# Fitting a nanobody to the flavin reductase RutF

How can a small protein grip a surface that mixes long, positively charged side chains with hydrophobic groups and exposed backbone? Each needs a different partner, and covering a polar group costs it its water. This site on RutF, an NADH-FMN oxidoreductase from Burkholderiales, poses that problem across both helices and loops.

Target sequence: MKTALTSPGPVAAEPGTFESKEQTTQWRQAMAEFPSGLTIVTTMDNERPSGTTVSAFCSLSLRPRLLLVCLDLRSNTLKAINETGRFAVNILSAQAQPLALKFGVKEGDKFADVDYQVGDLGCPLLSDCCANIECHVHASYIEGDHAILIGKPALIRREPAHPALVYHRGAFNA

Starting nanobody: QVQLQESGGGLVQAGGSLRLSCAASGSIDNGHLVGWYRQAPGKQREFVAISGGDVTYYAGSVKGRFTISRDNAKNTVYLQMNSLEPEDTAVYYCNVDEGSDDYWGQGTQVTVSA

Folding the sequences together gives this model.
């Protein structure tokens, strides 16, 4: 038996900060209960590497093989990917915690002293990863304050010798 | 909306120490990236230190001399600056990043005399 749908009238959001801040905190805390790996998404724009730390990553499809990542619309890496049409997902190993933070820095050259190889599509493939997956952008969707990038893999590299970096409740390897 | 206020800056002789504080009007937790940046006169703002969860990362020029820390119960971020050099002279800014938005303080002046 289906429940009849009701359409509540519009609810005016309370202007101000308290309920919006509480809702944001509750949202962030609930999302933090889901343990995840951590990635750095990279691209190369006219010999300039770009990258950002991303936890919003998953396998999407087997036939065809597709993955997705979600990037903040303000991200310079997203802007670069929109120009290049390609990106790599660098799945971090447990010892790459400092690298994850480095790619969260607001200013400076994130790639200074970062060891990487260049993939078949030209994307940086970072060292100290469990896997690197280089993709063409298959599709892109804007939802809320993020873009969903659908990637079609062109190159897959695994480094199974290291344990994966785990992120849970704001802590690494918890 | 989070407001940030830095304090603890001032004039210090080379080799000295200062501890900067950044008080946040809202809650800070381990999911926030917190950091310090600085801007010397005529230069672009540059990275100093960042903390996420239990992990920290420093600019090469300050590593070993500066320590970022936080007290989430007090909603406060700290920067302990030791072995200060004249090149550390700058306005120091606190940053708190909560994903879709990030917040900056007004800055506190640090001046290191020879």
């Amino acid at each position: 038996m289906k429940t009849a749908l009701t359409s509540p009238g519009p609810v005016a959001a309370e202007p101000g900060t308290f309920e919006s801040k509480e809702q944001t905190t509750q949202w962030r805390q609930a999302m933090a209960e889901f343990p995840s790996g951590l990635t750095i998404v990279t691209t190369m724009d006219n010999e300039r590497p770009s990258g950002t730390t991303v936890s919003a990553f998953c396998s999407l499809s087997l036939r065809p093989r597709l993955l997705l990542v979600c990037l903040d619309l303000r991200s310079n890496t997203l802007k670069a990917i929109n120009e290049t049409g390609r990106f790599a997902v660098n799945i971090l190993s447990a010892q790459a915690q400092p690298l994850a933070l480095k790619f969260g820095v607001k200013e400076g050259d994130k790639f200074a002293d970062v060891d990487y190889q260049v993939g078949d599509l030209g994307c940086p493939l970072l060292s100290d990863c469990c896997a690197n997956i280089e993709c063409h952008v298959h599709a892109s969707y804007i939802e809320g304050d993020h873009a969903i990038l659908i990637g079609k893999p062109a190159l897959i590299r695994r480094e199974p010798a290291h344990p994966a970096l785990v992120y849970h409740r704001g802590a690494f390897n918890a | 909306q989070v407001q940030l206020q830095e304090s603890g800056g001032g004039l210090v002789q080379a080799g000295g120490s200062l501890r900067l504080s950044c008080a946040a009007s809202g809650s800070i937790d381990n999911g926030h990236l917190v950091g310090w940046y600085r801007q010397a006169p005529g230069k672009q703002r540059e990275f100093v230190a960042i903390s996420g969860g239990d992990v920290t990362y420093y600019a090469g020029s300050v590593k070993g001399r500066f320590t970022i820390s936080r007290d989430n119960a007090k909603n406060t971020v700290y920067l302990q600056m030791n072995s200060l050099e004249p090149e550390d002279t700058a306005v120091y800014y606190c940053n708190v990043d909560e994903g879709s938005d990030d917040y900056w303080g007004q800055g506190t002046q640090v001046t290191v005399s020879a």

All structures and changes in binding here are predictions, not measurements. Numbering runs sequentially along each chain, without an antibody scheme. Substitutions are always in the binder, and each mutant is built on and compared with the template, the best design so far.

## CDR3 and CDR2 at the target's loops

What do E98→L and D102→G, both in CDR3, do together?

Result: The mutant scores below the template and cannot be placed reliably. Binder E98 only grazes target R28, but D102 forms a salt bridge with target R74 and lies against K106. Glycine can do neither, which may explain the drop.

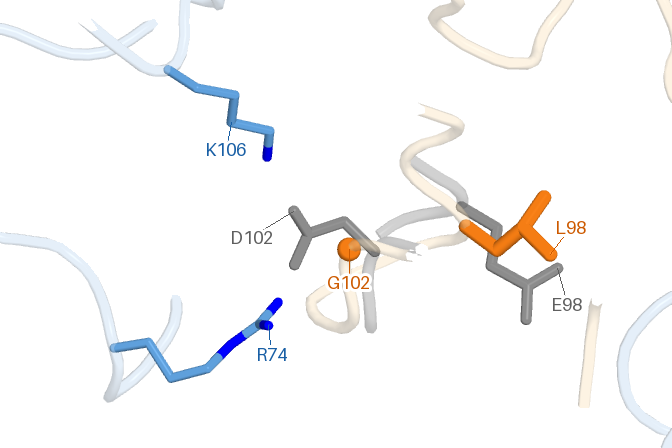
E98→L and D102→G, overlaid on the template's pose near target R74 and K106, with old side chains gray, new ones orange and target residues blue. Only one of the repeated predictions is pictured each time, with dashes for its possible hydrogen bonds; the text follows the consensus of the predictions, so the two can differ.

How does D54→M in CDR2 fare with D97→Q in CDR3?

Result: The pair is computed to be unfavorable, and its pose is uncertain. Binder D54 hardly reaches target A171, whereas D97 pairs with target K106. Glutamine lacks the charge for that salt bridge, a plausible cost.

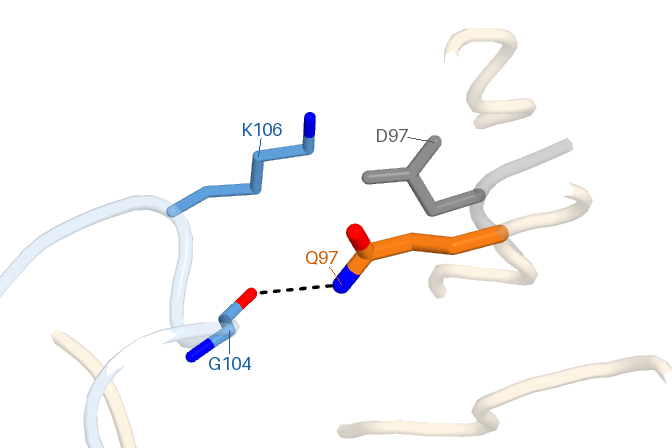
D97→Q beside target G104 and K106.

What about D54→Y with N95→R in CDR3?

Result: This mutant scores below the template, with no dependable pose. Binder N95 rests against target K106, so arginine could bring like charges together. The bulk of tyrosine at 54 may also matter.

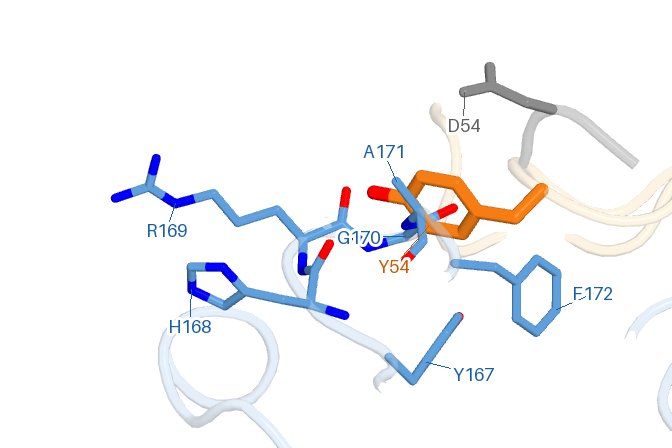
D54→Y, overlaid on the template's pose, beside target Y167 through F172.

What follows from I50→S in CDR2 and D97→N?

Result: The combination is computed to be unfavorable, leaving the pose unresolved. Binder I50 covers target L101 and V105, a hydrophobic patch that small, polar serine should suit poorly. Asparagine keeps the shape of D97 but cannot form its salt bridge.

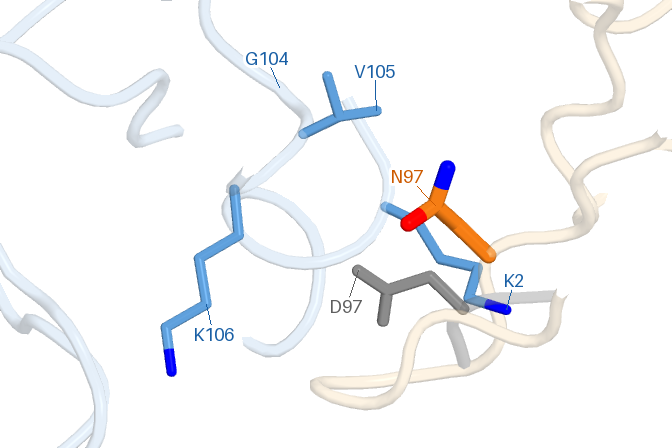
D97→N near target G104, V105 and K106.

How do N95→L and S100→N in CDR3 compare?

Result: They score below the template, with no trustworthy placement. Leucine puts a nonpolar group where N95 meets target K106. Binder S100 bonds to target R74 through its backbone, which asparagine retains, so the cause is unclear.

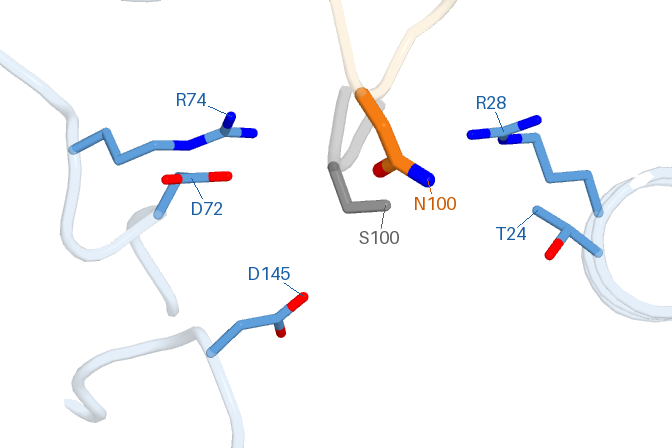
S100→N near target R28, D72, R74 and D145.

## The loops at the edges of the site

What happens with G31→L in CDR1 and S100→I?

Result: The mutant scores far above the template and replaces it. Glycine barely meets the target, whereas leucine nestles against target R28, Q29, A32 and R169, and its backbone hydrogen-bonds to R28. Binder I100 keeps the backbone bond to target R74. Leucine's new packing is the likelier source of the gain, though neither substitution is tested alone.

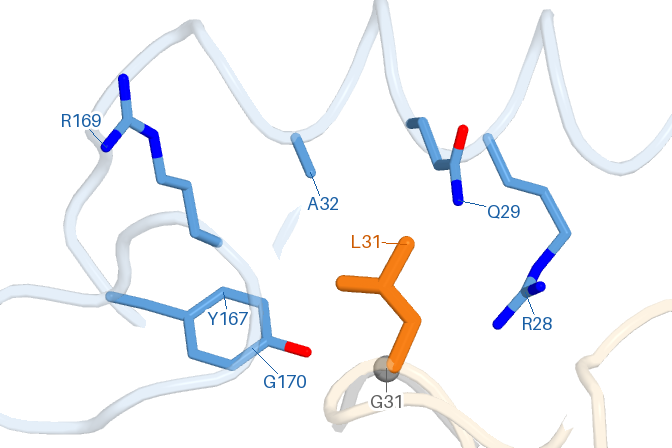
G31→L among target R28, Q29, A32 and R169.

What is the effect of Y57→F in CDR2 with E98→P?

Result: The pair is computed to be strongly unfavorable and yields no convincing pose. Binder Y57 lies across target L101, K102 and V105, and phenylalanine lacks the hydroxyl for its hydrogen bond to K102. Proline may distort CDR3, where the backbone of E98 now bonds to target R28.

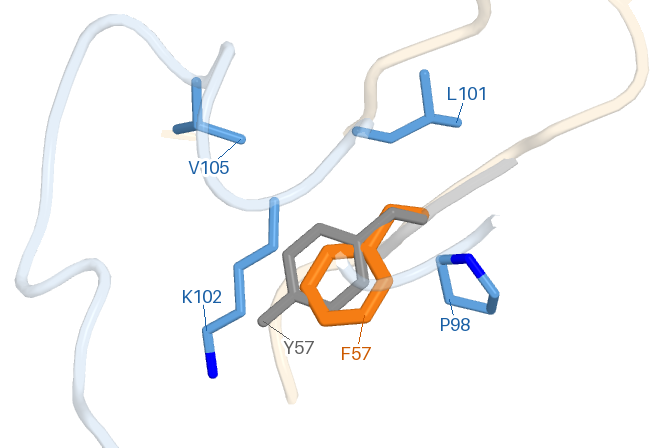
Y57→F, overlaid on the template's pose, beside target P98, L101, K102 and V105.

What does D54→N do alone?

Result: It is computed to be favorable and is carried forward. The aspartate has no lasting contact, but asparagine settles against target A171 and F172 and hydrogen-bonds to the F172 backbone. A neutral amide is probably easier to bury here, and unlike a charged carboxylate it can donate a hydrogen bond.

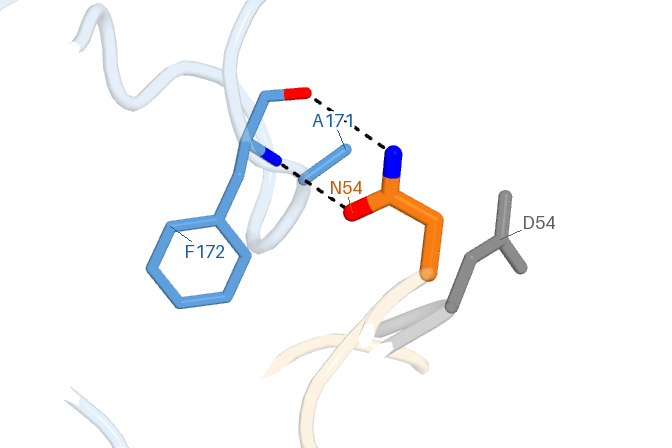
D54→N beside target A171 and F172.

How does G52→N in CDR2 combine with I100→H?

Result: The mutant scores above the template and takes its place. Binder N52 leans on target L101, which glycine only brushes, and neighboring G53 gains a backbone-to-backbone hydrogen bond with target G170. Binder H100 keeps the bond to target R74 and adds contact with D145. Either substitution could be responsible.

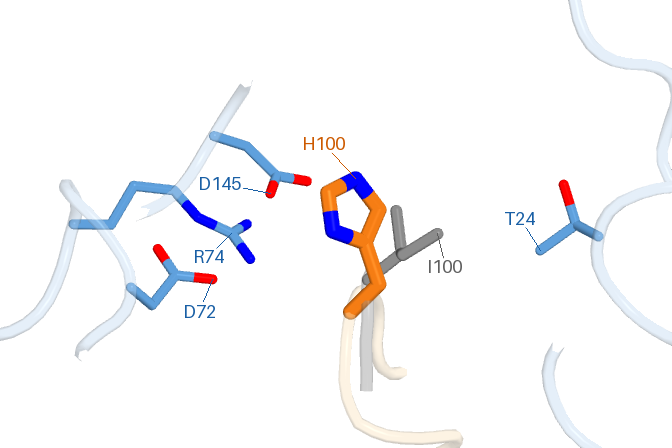
I100→H near target D72, R74 and D145.

What does L31→F change?

Result: Phenylalanine scores below leucine. It still meets target Q29, A32 and R169 but leaves R28, while binder E98 loses its bond to R28 and Y57 its contact with target P98. Binder N30 gains contact with target G170, and H100 a hydrogen bond to D145, apparently without compensating. The rigid ring may fit this niche less well.

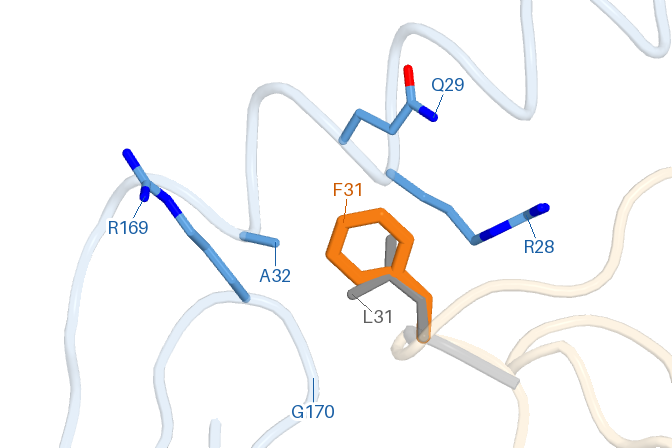
L31→F among target R28, Q29, A32 and R169.

What comes of D29→G in CDR1 and D101→A in CDR3?

Result: The mutant scores far below the template. Their own contacts explain little: binder D29 only skims target Q29, and position 101 skims R74 before and after. Elsewhere, binder N52 gains a bond to the target's G170 backbone, but Y57 leaves V105 and D102 loses the salt bridge it now makes with K106. Removing two acids may weaken attraction to this basic surface.

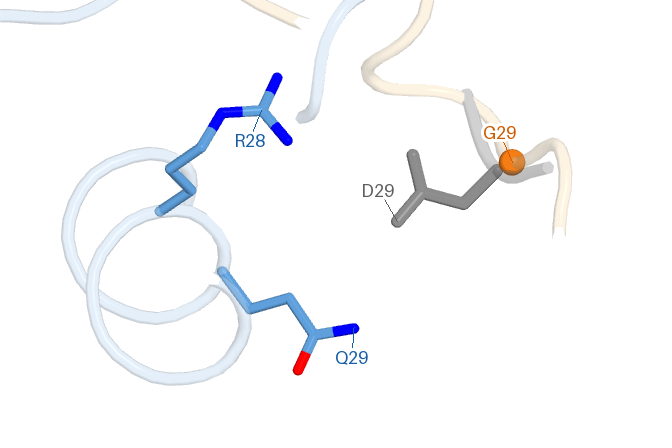
D29→G near target R28 and Q29.

## The face around target L101 and G104

How does L33→D in CDR1 fare with Y57→I?

Result: The pair is computed to be unfavorable. Binder L33 sits against target G104, whereas aspartate merely brushes L101. Isoleucine at 57 keeps target P98, L101 and K102 but misses V105. Binder N52 gains a bond to target G170, but G53 loses its own and N95 leaves K106. Thinner hydrophobic packing is a likely cause.

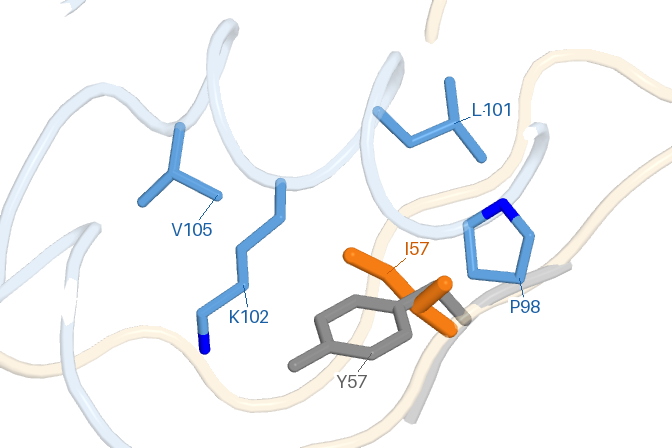
Y57→I beside target P98, L101, K102 and V105.

What about G53→K and Y57→H, both in CDR2?

Result: This mutant scores well below the template. Binder K53 keeps the backbone bond to target G170 and reaches A171, and N52 also bonds to G170. Histidine, however, covers only target L101 and K102, giving up P98 and V105. The smaller ring, the added positive charge or both may be to blame.

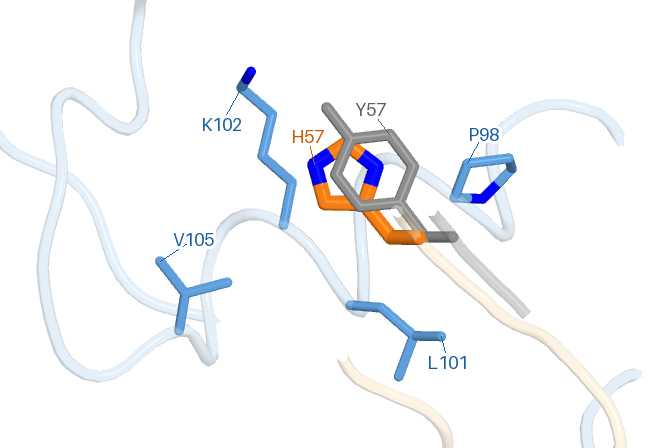
Y57→H beside target P98, L101, K102 and V105.

What does L33→Q do by itself?

Result: It is computed to be strongly unfavorable. Glutamine trades leucine's packing on target G104 for a hydrogen bond to that residue's backbone. Binder G53 loses its bond to target G170, and Y57 its contact with P98. As with aspartate, a polar group seems a poor replacement for leucine's nonpolar surface.

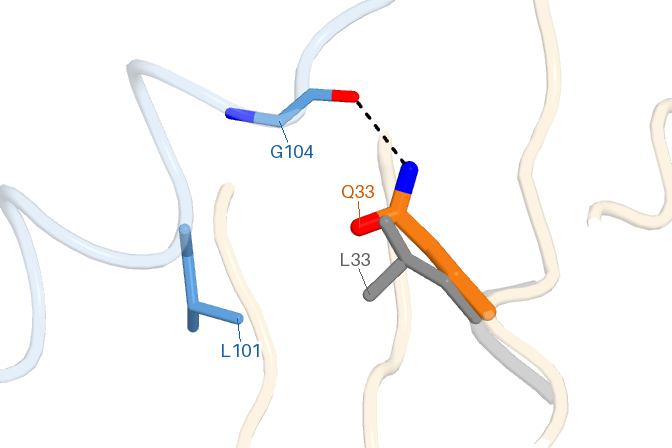
L33→Q near target L101 and G104.

## CDR1 and CDR3 at the basic side chains

What happens when L31→I accompanies D102→G?

Result: The mutant scores far below the template, and no reliable pose emerges. Isoleucine branches closer to the backbone than leucine and may fit poorly beside target R28 and A32. Glycine removes the salt bridge to target K106, and both mutants carrying it lose ground, though it is never tested alone.

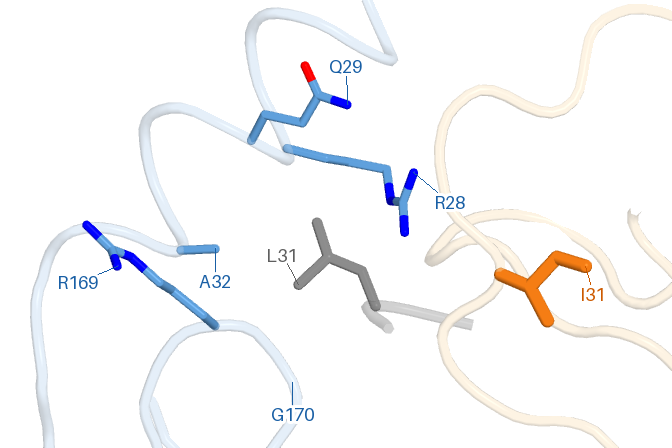
L31→I, overlaid on the template's pose, among target R28, Q29, A32 and R169.

How do N95→W and H100→E in CDR3 fare?

Result: Together they are computed to be highly unfavorable, with the placement left uncertain. Tryptophan may crowd target K106, which N95 touches. Glutamate could pair with target R74 but may be repelled by D145, against which binder H100 rests.

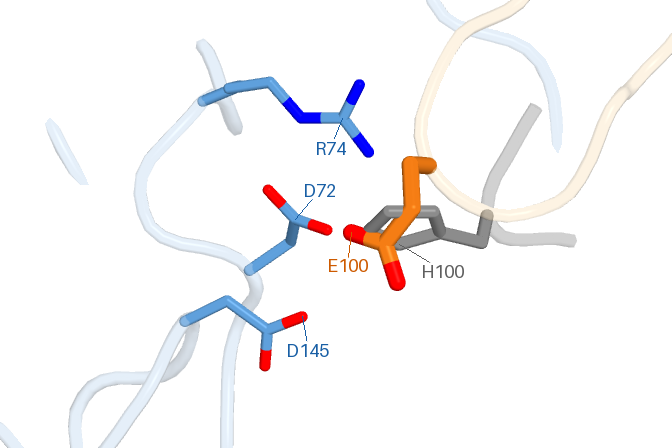
H100→E near target D72, R74 and D145.

## What the target asks of a binder

The best design carries G31→L, G52→N, D54→N and S100→H, the last by way of isoleucine. It scores far above the start, with a confidently predicted interface.

Final nanobody: QVQLQESGGGLVQAGGSLRLSCAASGSIDNLHLVGWYRQAPGKQREFVAISNGNVTYYAGSVKGRFTISRDNAKNTVYLQMNSLEPEDTAVYYCNVDEGHDDYWGQGTQVTVSA

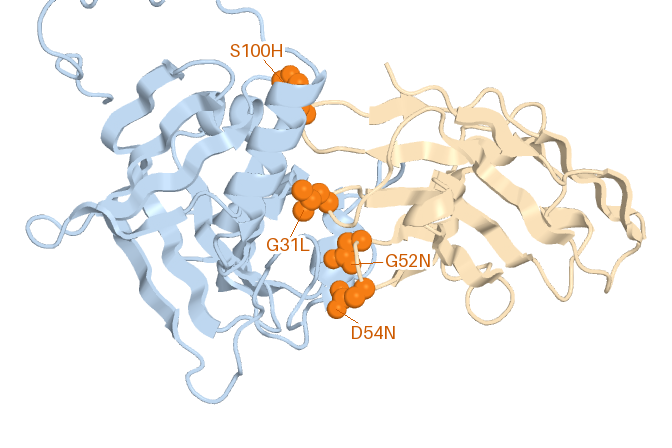
The final complex, with the target pale blue, the binder pale orange and side chains that differ from the start as orange spheres.

The predictions favor acids at binder 97 and 102 around target K106, with a compact asparagine at 95. Framework Y37 and W104 also flank that lysine, and R45 pairs with target E107.

They favor leucine at binder 31, against target R28 and A32, and at 33, against G104. Binder F47, I50, V55 and Y57 cover the patch around target L101 and V105. At the edges, asparagine at binder 54 bonds to the target's F172 backbone, while N52 and H100, favorable as a pair, reach target L101 and D145.

The clearest things to avoid are phenylalanine at 31 and glutamine at 33. Paired substitutions also caution against removing the acids at 29, 97, 101 or 102, enlarging 95 or replacing Y57. A new hydrogen bond is not expected to help if it costs close packing.